A histidine on a helix, with two arginines following on successive turns, marks this site on the target, a DUF4258 domain-containing protein from Chitinophagaceae. Nearby strands and loops complete the surface facing a 66-residue minibinder. Every structure and every effect on binding described here is computed, not measured.

Target sequence: MGKQKYTYLLAILVLAVLFWINRGQRGDAGSKAPAGAGSGGYESMIDRQGARLIFSKHARCRMGCRQIDEQEVREIIASGRINADKVEDSRKGISIPLEGVTRDGQRVRIVVAPKKNREMVLVTVIDLDTEWACECP

Starting binder: QPVLSPQGREEMRDIFAALGNDRYEEAIALIEARGARSKAEAEALLEEVEDEDIADAIRWYIRNVL

The predicted pose of the binder on its target:
């Protein structure tokens, strides 16, 4: 009789572990490398819908020379992977890099700075495979 | 030989300018003048810096370039 409670606790724990593993498997199937440090706390800072995404003049210049358009930026914000190792967390603010592959196969890093009122400023866009000549002020 | 690639300089500039840090150019100048190519050399440089904005940029260099 007393061991039946432990059976329920073990079953719950096993189901929680399986649920956790299943949530992670989708990322492993397509990823080249497992992420050691997850995107945990930074995920809550990102508005994946990008409703208040602000494009600075400088960021638009980078987009132009690196051939990354606004739709591609928004796609990477919506579904890209946070690179927690490259987050800059300072006294003056935070920048969060999101990485992904565009529809035409370009590997990119989209760097955003979360601000107040769910605003995000697009800081820069980076082509991870190709260096582009950019003459941006 | 430059310690930072052109793309590395531009990424650093873009990030810190957006965060309101206007001392990152001095951090780049210090890194280049010392030829700080290792974490130990860059950490030694960091210990000499009193300005927190310059220090933030050097810490970024250590984490992201080195």
């Amino acid at each position: 009789m007393g061991k039946q409670k432990y059976t329920y606790l073990l079953a719950i724990l096993v189901l929680a572990v399986l649920f956790w593993i299943n949530r992670g498997q989708r990322g492993d199937a397509g990823s080249k490398a497992p992420a050691g440090a997850g995107s945990g706390g930074y995920e809550s800072m990102i508005d994946r819908q990008g409703a208040r995404l602000i494009f600075s003049k400088h960021a638009r210049c980078r987009m132009g020379c690196r051939q990354i358009d606004e739709q591609e930026v928004r796609e990477i914000i919506a579904s890209g992977r946070i690179n927690a190792d490259k987050v800059e967390d300072s006294r003056k603010g935070i920048s969060i890099p999101l990485e992904g592959v565009t529809r035409d196969g370009q590997r990119v890093r989209i760097v955003v700075a979360p601000k107040k009122n769910r605003e995000m400023v697009l800081v820069t866009v980076i082509d991870l495979d190709t260096e582009w000549a950019c003459e941006c002020p | 030989q430059p310690v930072l690639s052109p793309q590395g300089r531009e990424e650093m500039r873009d990030i810190f300018a957006a965060l309101g840090n206007d001392r990152y150019e001095e951090a780049i100048a210090l890194i280049e003048a010392r030829g700080a190519r290792s974490k130990a050399e860059a950490e030694a440089l960091l210990e000499e810096v009193e300005d927190e904005d310059i220090a933030d940029a050097i810490r970024w260099y250590i984490r992201n370039v080195l």

The starting binder is the running best until a trial improves on it. All mutated positions belong to the binder.

What do D to E at position 14 and F to L at position 16 do together? In the first helix, D14 hydrogen-bonds to target H58 and T124 and forms a salt bridge with R62, while F16 rests against target E88.

Result: The pair is predicted to weaken binding greatly, leaving no reliable pose. Glutamate may be too long for the polar network, but this trial cannot separate the mutations.

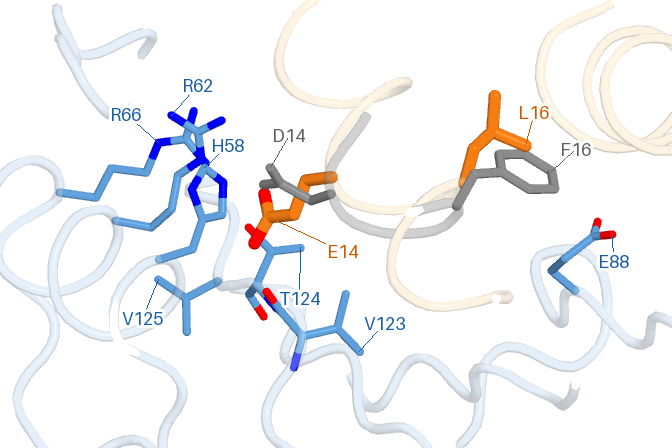
D to E at 14 and F to L at 16, overlaid on the earlier pose near target H58, R62, E88 and T124, with old side chains gray, new ones orange and target residues blue. Each close-up shows one of several predicted models, with close polar atoms joined by dashes; the discussion ignores those that don't recur across predictions.

How does I to T at position 15 fare? I15, also in the first helix, lies against target E88.

Result: Predicted binding weakens, and the binder's placement becomes uncertain. Smaller, polar threonine probably supplies less nonpolar packing.

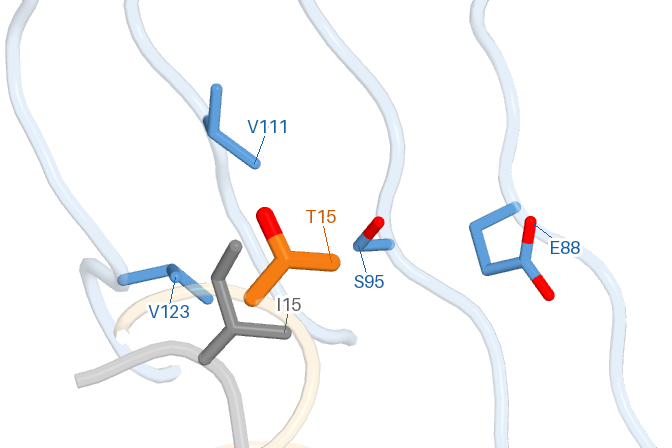
I to T at 15, with target E88, S95, V111 and V123.

What about N to M at position 21, a loop residue that only grazes target K92?

Result: This is predicted to weaken binding, with no dependable pose. So faint a contact explains little, though asparagine may help shape the loop.

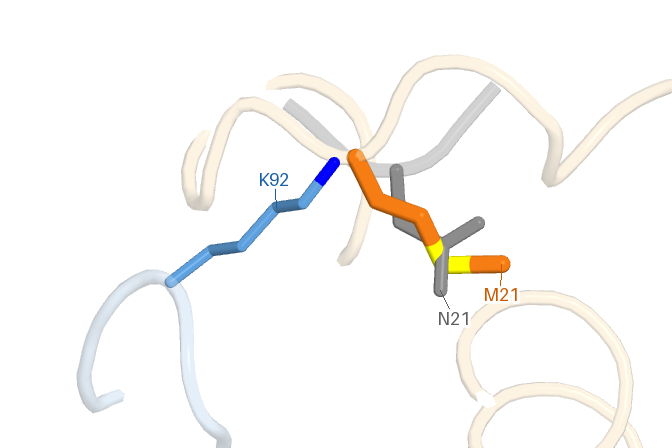
N to M at 21, with target K92.

What follows from D to N at position 14, which keeps the size but removes the charge facing target H58, R62 and T124?

Result: Modelled binding is much weaker, and the pose is unresolved. Asparagine can hydrogen-bond but cannot form the salt bridge with R62, suggesting that the charge matters.

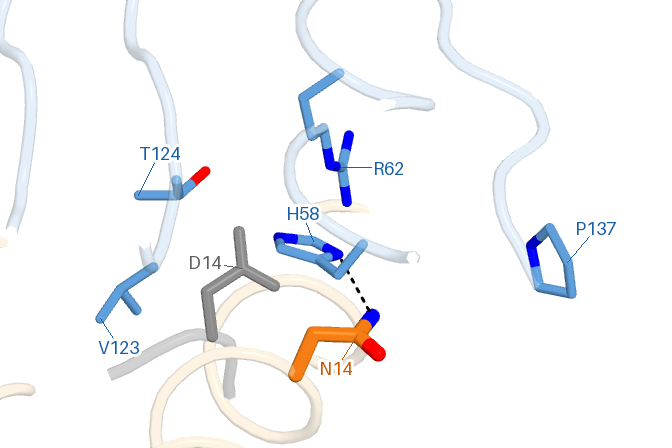
D to N at 14, with target H58, R62 and T124.

How does the site take L to Y at position 19? L19 ends the first helix against target E88, G93 and I94.

Result: A large weakening is predicted, with no trustworthy pose. This patch of strand seems shaped for leucine rather than a bulky ring.

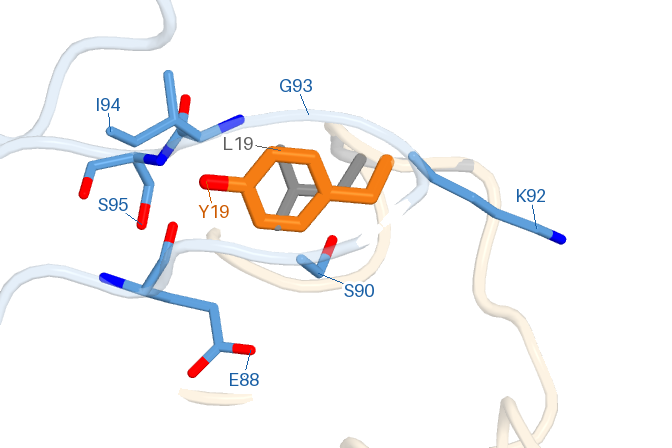
L to Y at 19, overlaid on the earlier pose near target E88, G93 and I94.

What does F to L at position 16 do alone, replacing the ring beside target E88?

Result: Predicted binding is about unchanged, and the running best stays. L16 makes no lasting target contact, so the ring's contact appears dispensable. This points to glutamate at 14 as the likely cause of the first trial's loss.

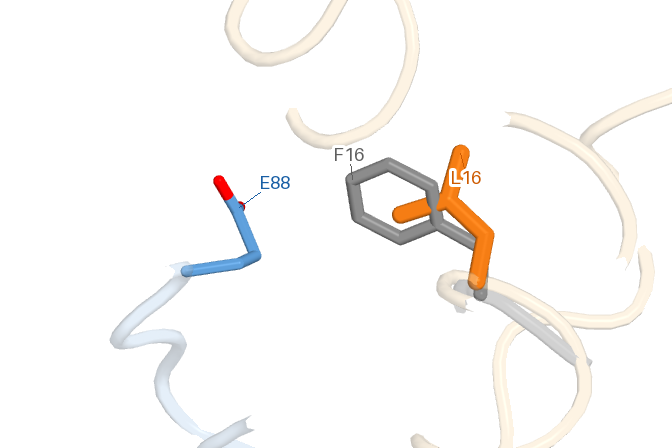
F to L at 16, with target E88.

What happens with G to T at position 20? The backbone of this loop glycine hydrogen-bonds to target K92.

Result: Binding is expected to weaken, and no clear pose emerges. Branched threonine may resist a backbone turn that glycine adopts easily.

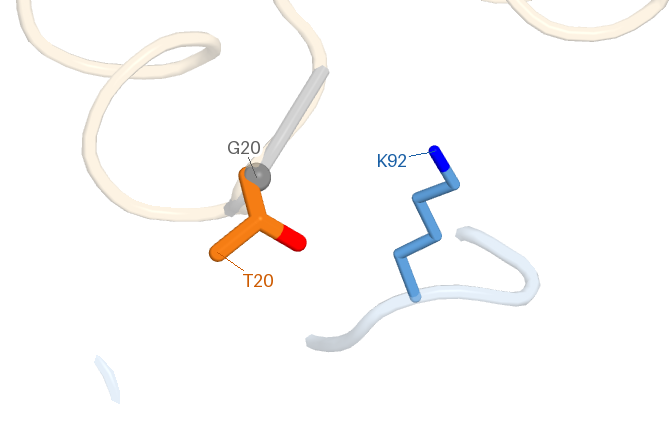
G to T at 20, overlaid on the earlier pose near target K92.

How do E to F at position 10 and R to Y at position 63 combine? E10, in the first helix, forms salt bridges with target R62 and R66. R63, in the fourth, forms one with target E88.

Result: Together they are predicted to weaken binding sharply, and the pose is uncertain. Both remove a complementary charge, so either or both could be responsible.

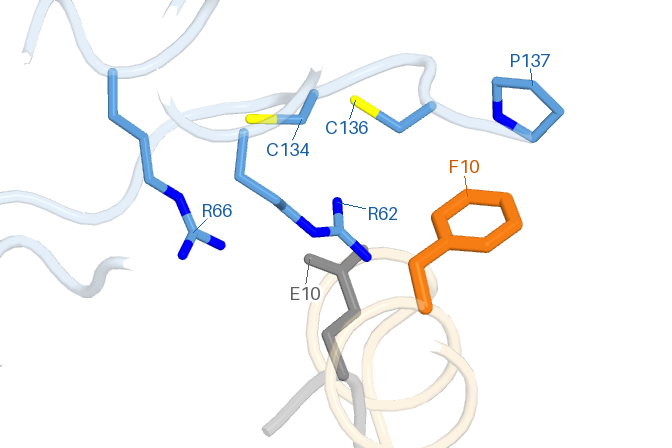
E to F at 10, with target R62 and R66.

What does D to S at position 14 bring, offering a hydroxyl to target H58, R62 and T124 in place of a carboxylate?

Result: The prediction is far weaker binding, without a settled pose. Given glutamate and asparagine too, the position seems to need both aspartate's charge and its reach.

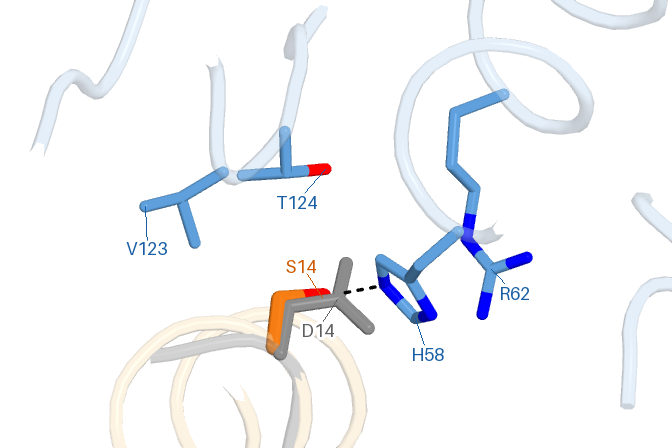
D to S at 14, with target H58, R62 and T124.

And L to P at position 19, where leucine meets target E88, G93 and I94?

Result: Modelled binding weakens greatly, with no credible pose. Proline probably loses leucine's close fit, as tyrosine may, and could also distort the helix.

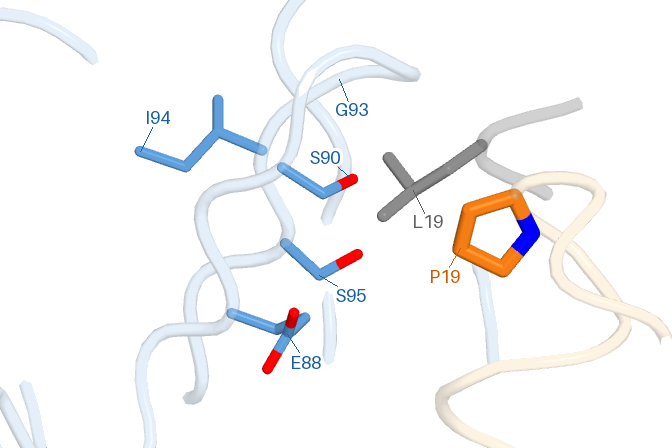
L to P at 19, with target E88, G93 and I94.

What comes of N to S at position 64? N64, in the fourth helix, leans on target K86.

Result: This is predicted to strengthen binding greatly, and it becomes the running best. S64 still touches K86 and now hydrogen-bonds to it through its own backbone. Binder W60 and R63 gain hydrogen bonds to the backbones of target K86 and V87, respectively. Binder Q7 reaches target I126, while I15 leaves target E88. A smaller side chain plausibly lets the helix settle closer to the target's loop.

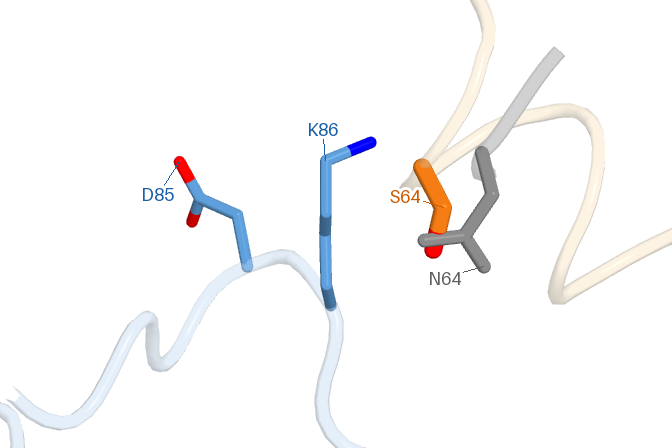
N to S at 64, with target D85 and K86.

With S64 in place, what does R to I at position 63 do? R63 now bonds to both target E88 and the backbone of V87.

Result: Much weaker binding is predicted. I63 merely brushes target D85, and binder W60 loses its contacts with target K86 and E88, although binder L19 picks up target S95. Isoleucine lacks the charge and hydrogen-bond donors that apparently anchor this helix.

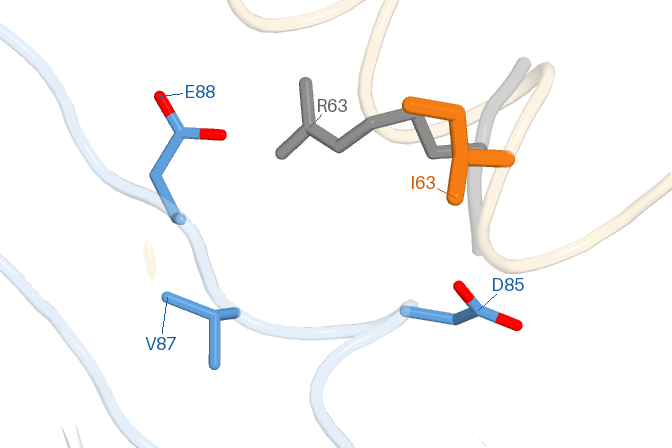
R to I at 63, with target D85, V87 and E88.

What about Q to D at position 7 with R to W at position 63? Q7, in the first helix, touches target I126 and E131 and hydrogen-bonds to the backbone of D127. R63 holds target V87 and E88.

Result: Predicted binding weakens steeply, and the pose cannot be trusted. Losing arginine could suffice, as the previous trial suggests. Aspartate might also be repelled by the acidic neighbours, but its share is unknown.

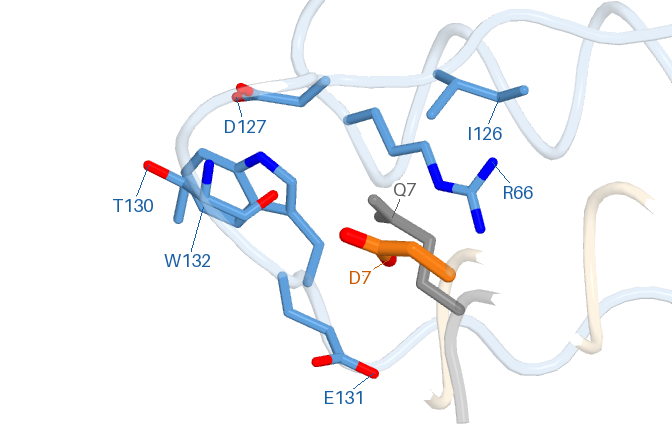
Q to D at 7, overlaid on the earlier pose near target I126, D127 and E131.

How does P to R at position 6 play out? P6, early in the first helix, makes only a glancing contact with target E131.

Result: The mutation is predicted to strengthen binding and joins S64 in the running best. The backbone of R6 hydrogen-bonds to target E131, while binder W60 slips off target E88. Replacing proline may free the backbone to make this bond. Positive charge could also suit E131, though no salt bridge appears.

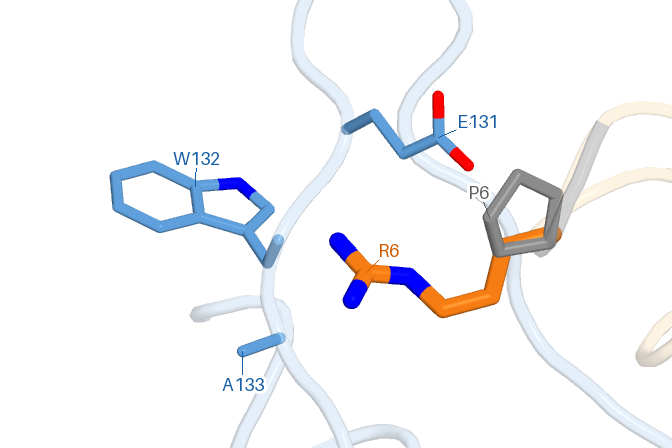
P to R at 6, with the old binder overlaid on the new pose near target E131, W132 and A133.

What do R to G at position 23 and S to A at position 64 do together? R23, in the second helix, has no persistent target contact. S64 hydrogen-bonds to the backbone of target D85, besides its contacts with K86.

Result: Modelled binding strengthens, and both mutations enter the running best. G23 stays clear of the target, and A64 keeps the K86 contacts without the D85 bond. Binder W60 returns to target E88, and binder D56 loses a salt bridge with target R91. Small size may matter more than a hydroxyl at 64, but neither mutation can be credited alone.

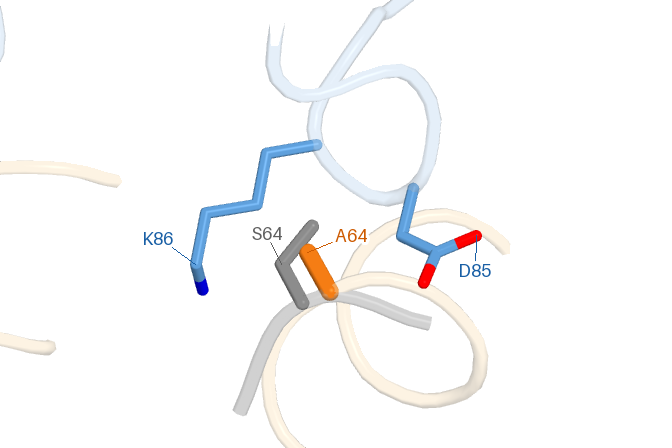
S to A at 64, with target D85 and K86.

What is the effect of E to D at position 10? E10 currently lies along target R62 and forms a salt bridge with R66.

Result: Binding is predicted to hold about steady, so E10 stays. D10 forms salt bridges with both arginines, suggesting that either acid serves here.

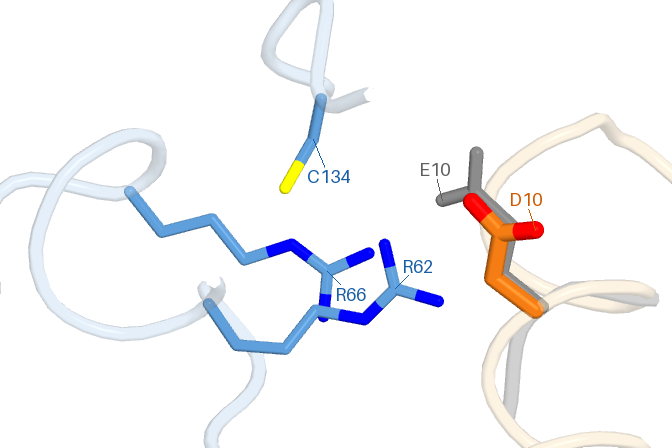
E to D at 10, with target R62 and R66.

What does F to Y at position 16 do, adding a hydroxyl to the ring against target E88?

Result: It is predicted to weaken binding greatly, and F16 stays. Y16 keeps the packing and adds a hydrogen bond to E88, so the contacts do not explain the loss. An extra bond is no guarantee of a better design.

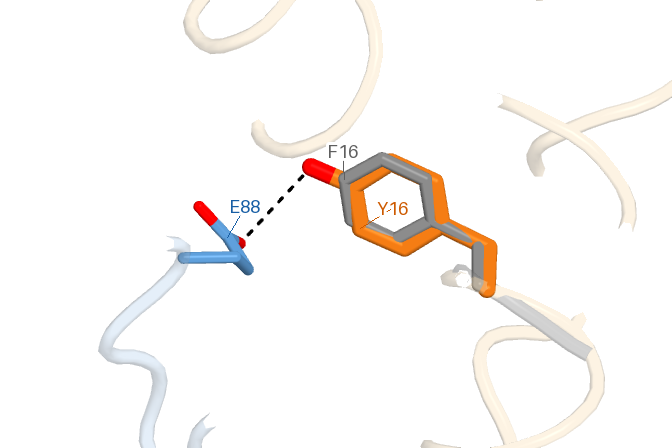
F to Y at 16, with target E88.

The overall best carries R6, G23 and A64. It has a confidently modelled interface and is predicted to bind much more strongly than the start.

Final binder: QPVLSRQGREEMRDIFAALGNDGYEEAIALIEARGARSKAEAEALLEEVEDEDIADAIRWYIRAVL

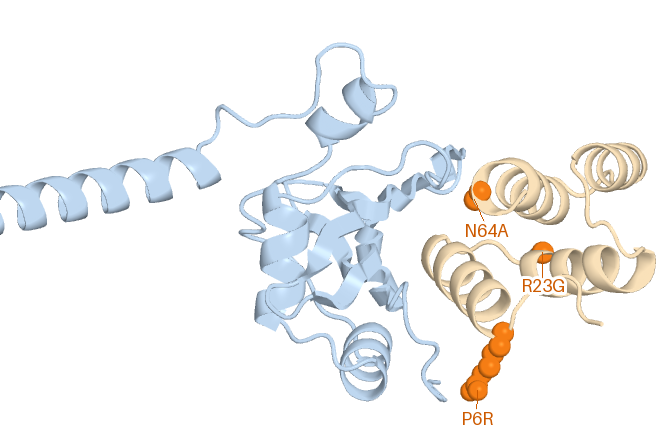
The final complex, with the target pale blue, the binder pale orange and side chains that differ from the start as orange spheres.

Against this target, the predictions favor an interface carried by the binder's first and fourth helices. The first needs aspartate at 14 for target H58, R62 and T124, and leucine at 19 for target E88, G93 and I94. It accepts either acid at 10, facing the target's arginines, and does better with arginine than proline at 6. The fourth needs arginine at 63 for target V87 and E88, and a small residue at 64 beside target K86, with binder W60 bonding to the same loop.

The predictions also favor keeping I15, G20 and N21, and either phenylalanine or leucine at 16. They argue against lengthening or neutralizing D14, replacing R63 with an uncharged residue, and placing tyrosine at 16 or 19 or proline at 19.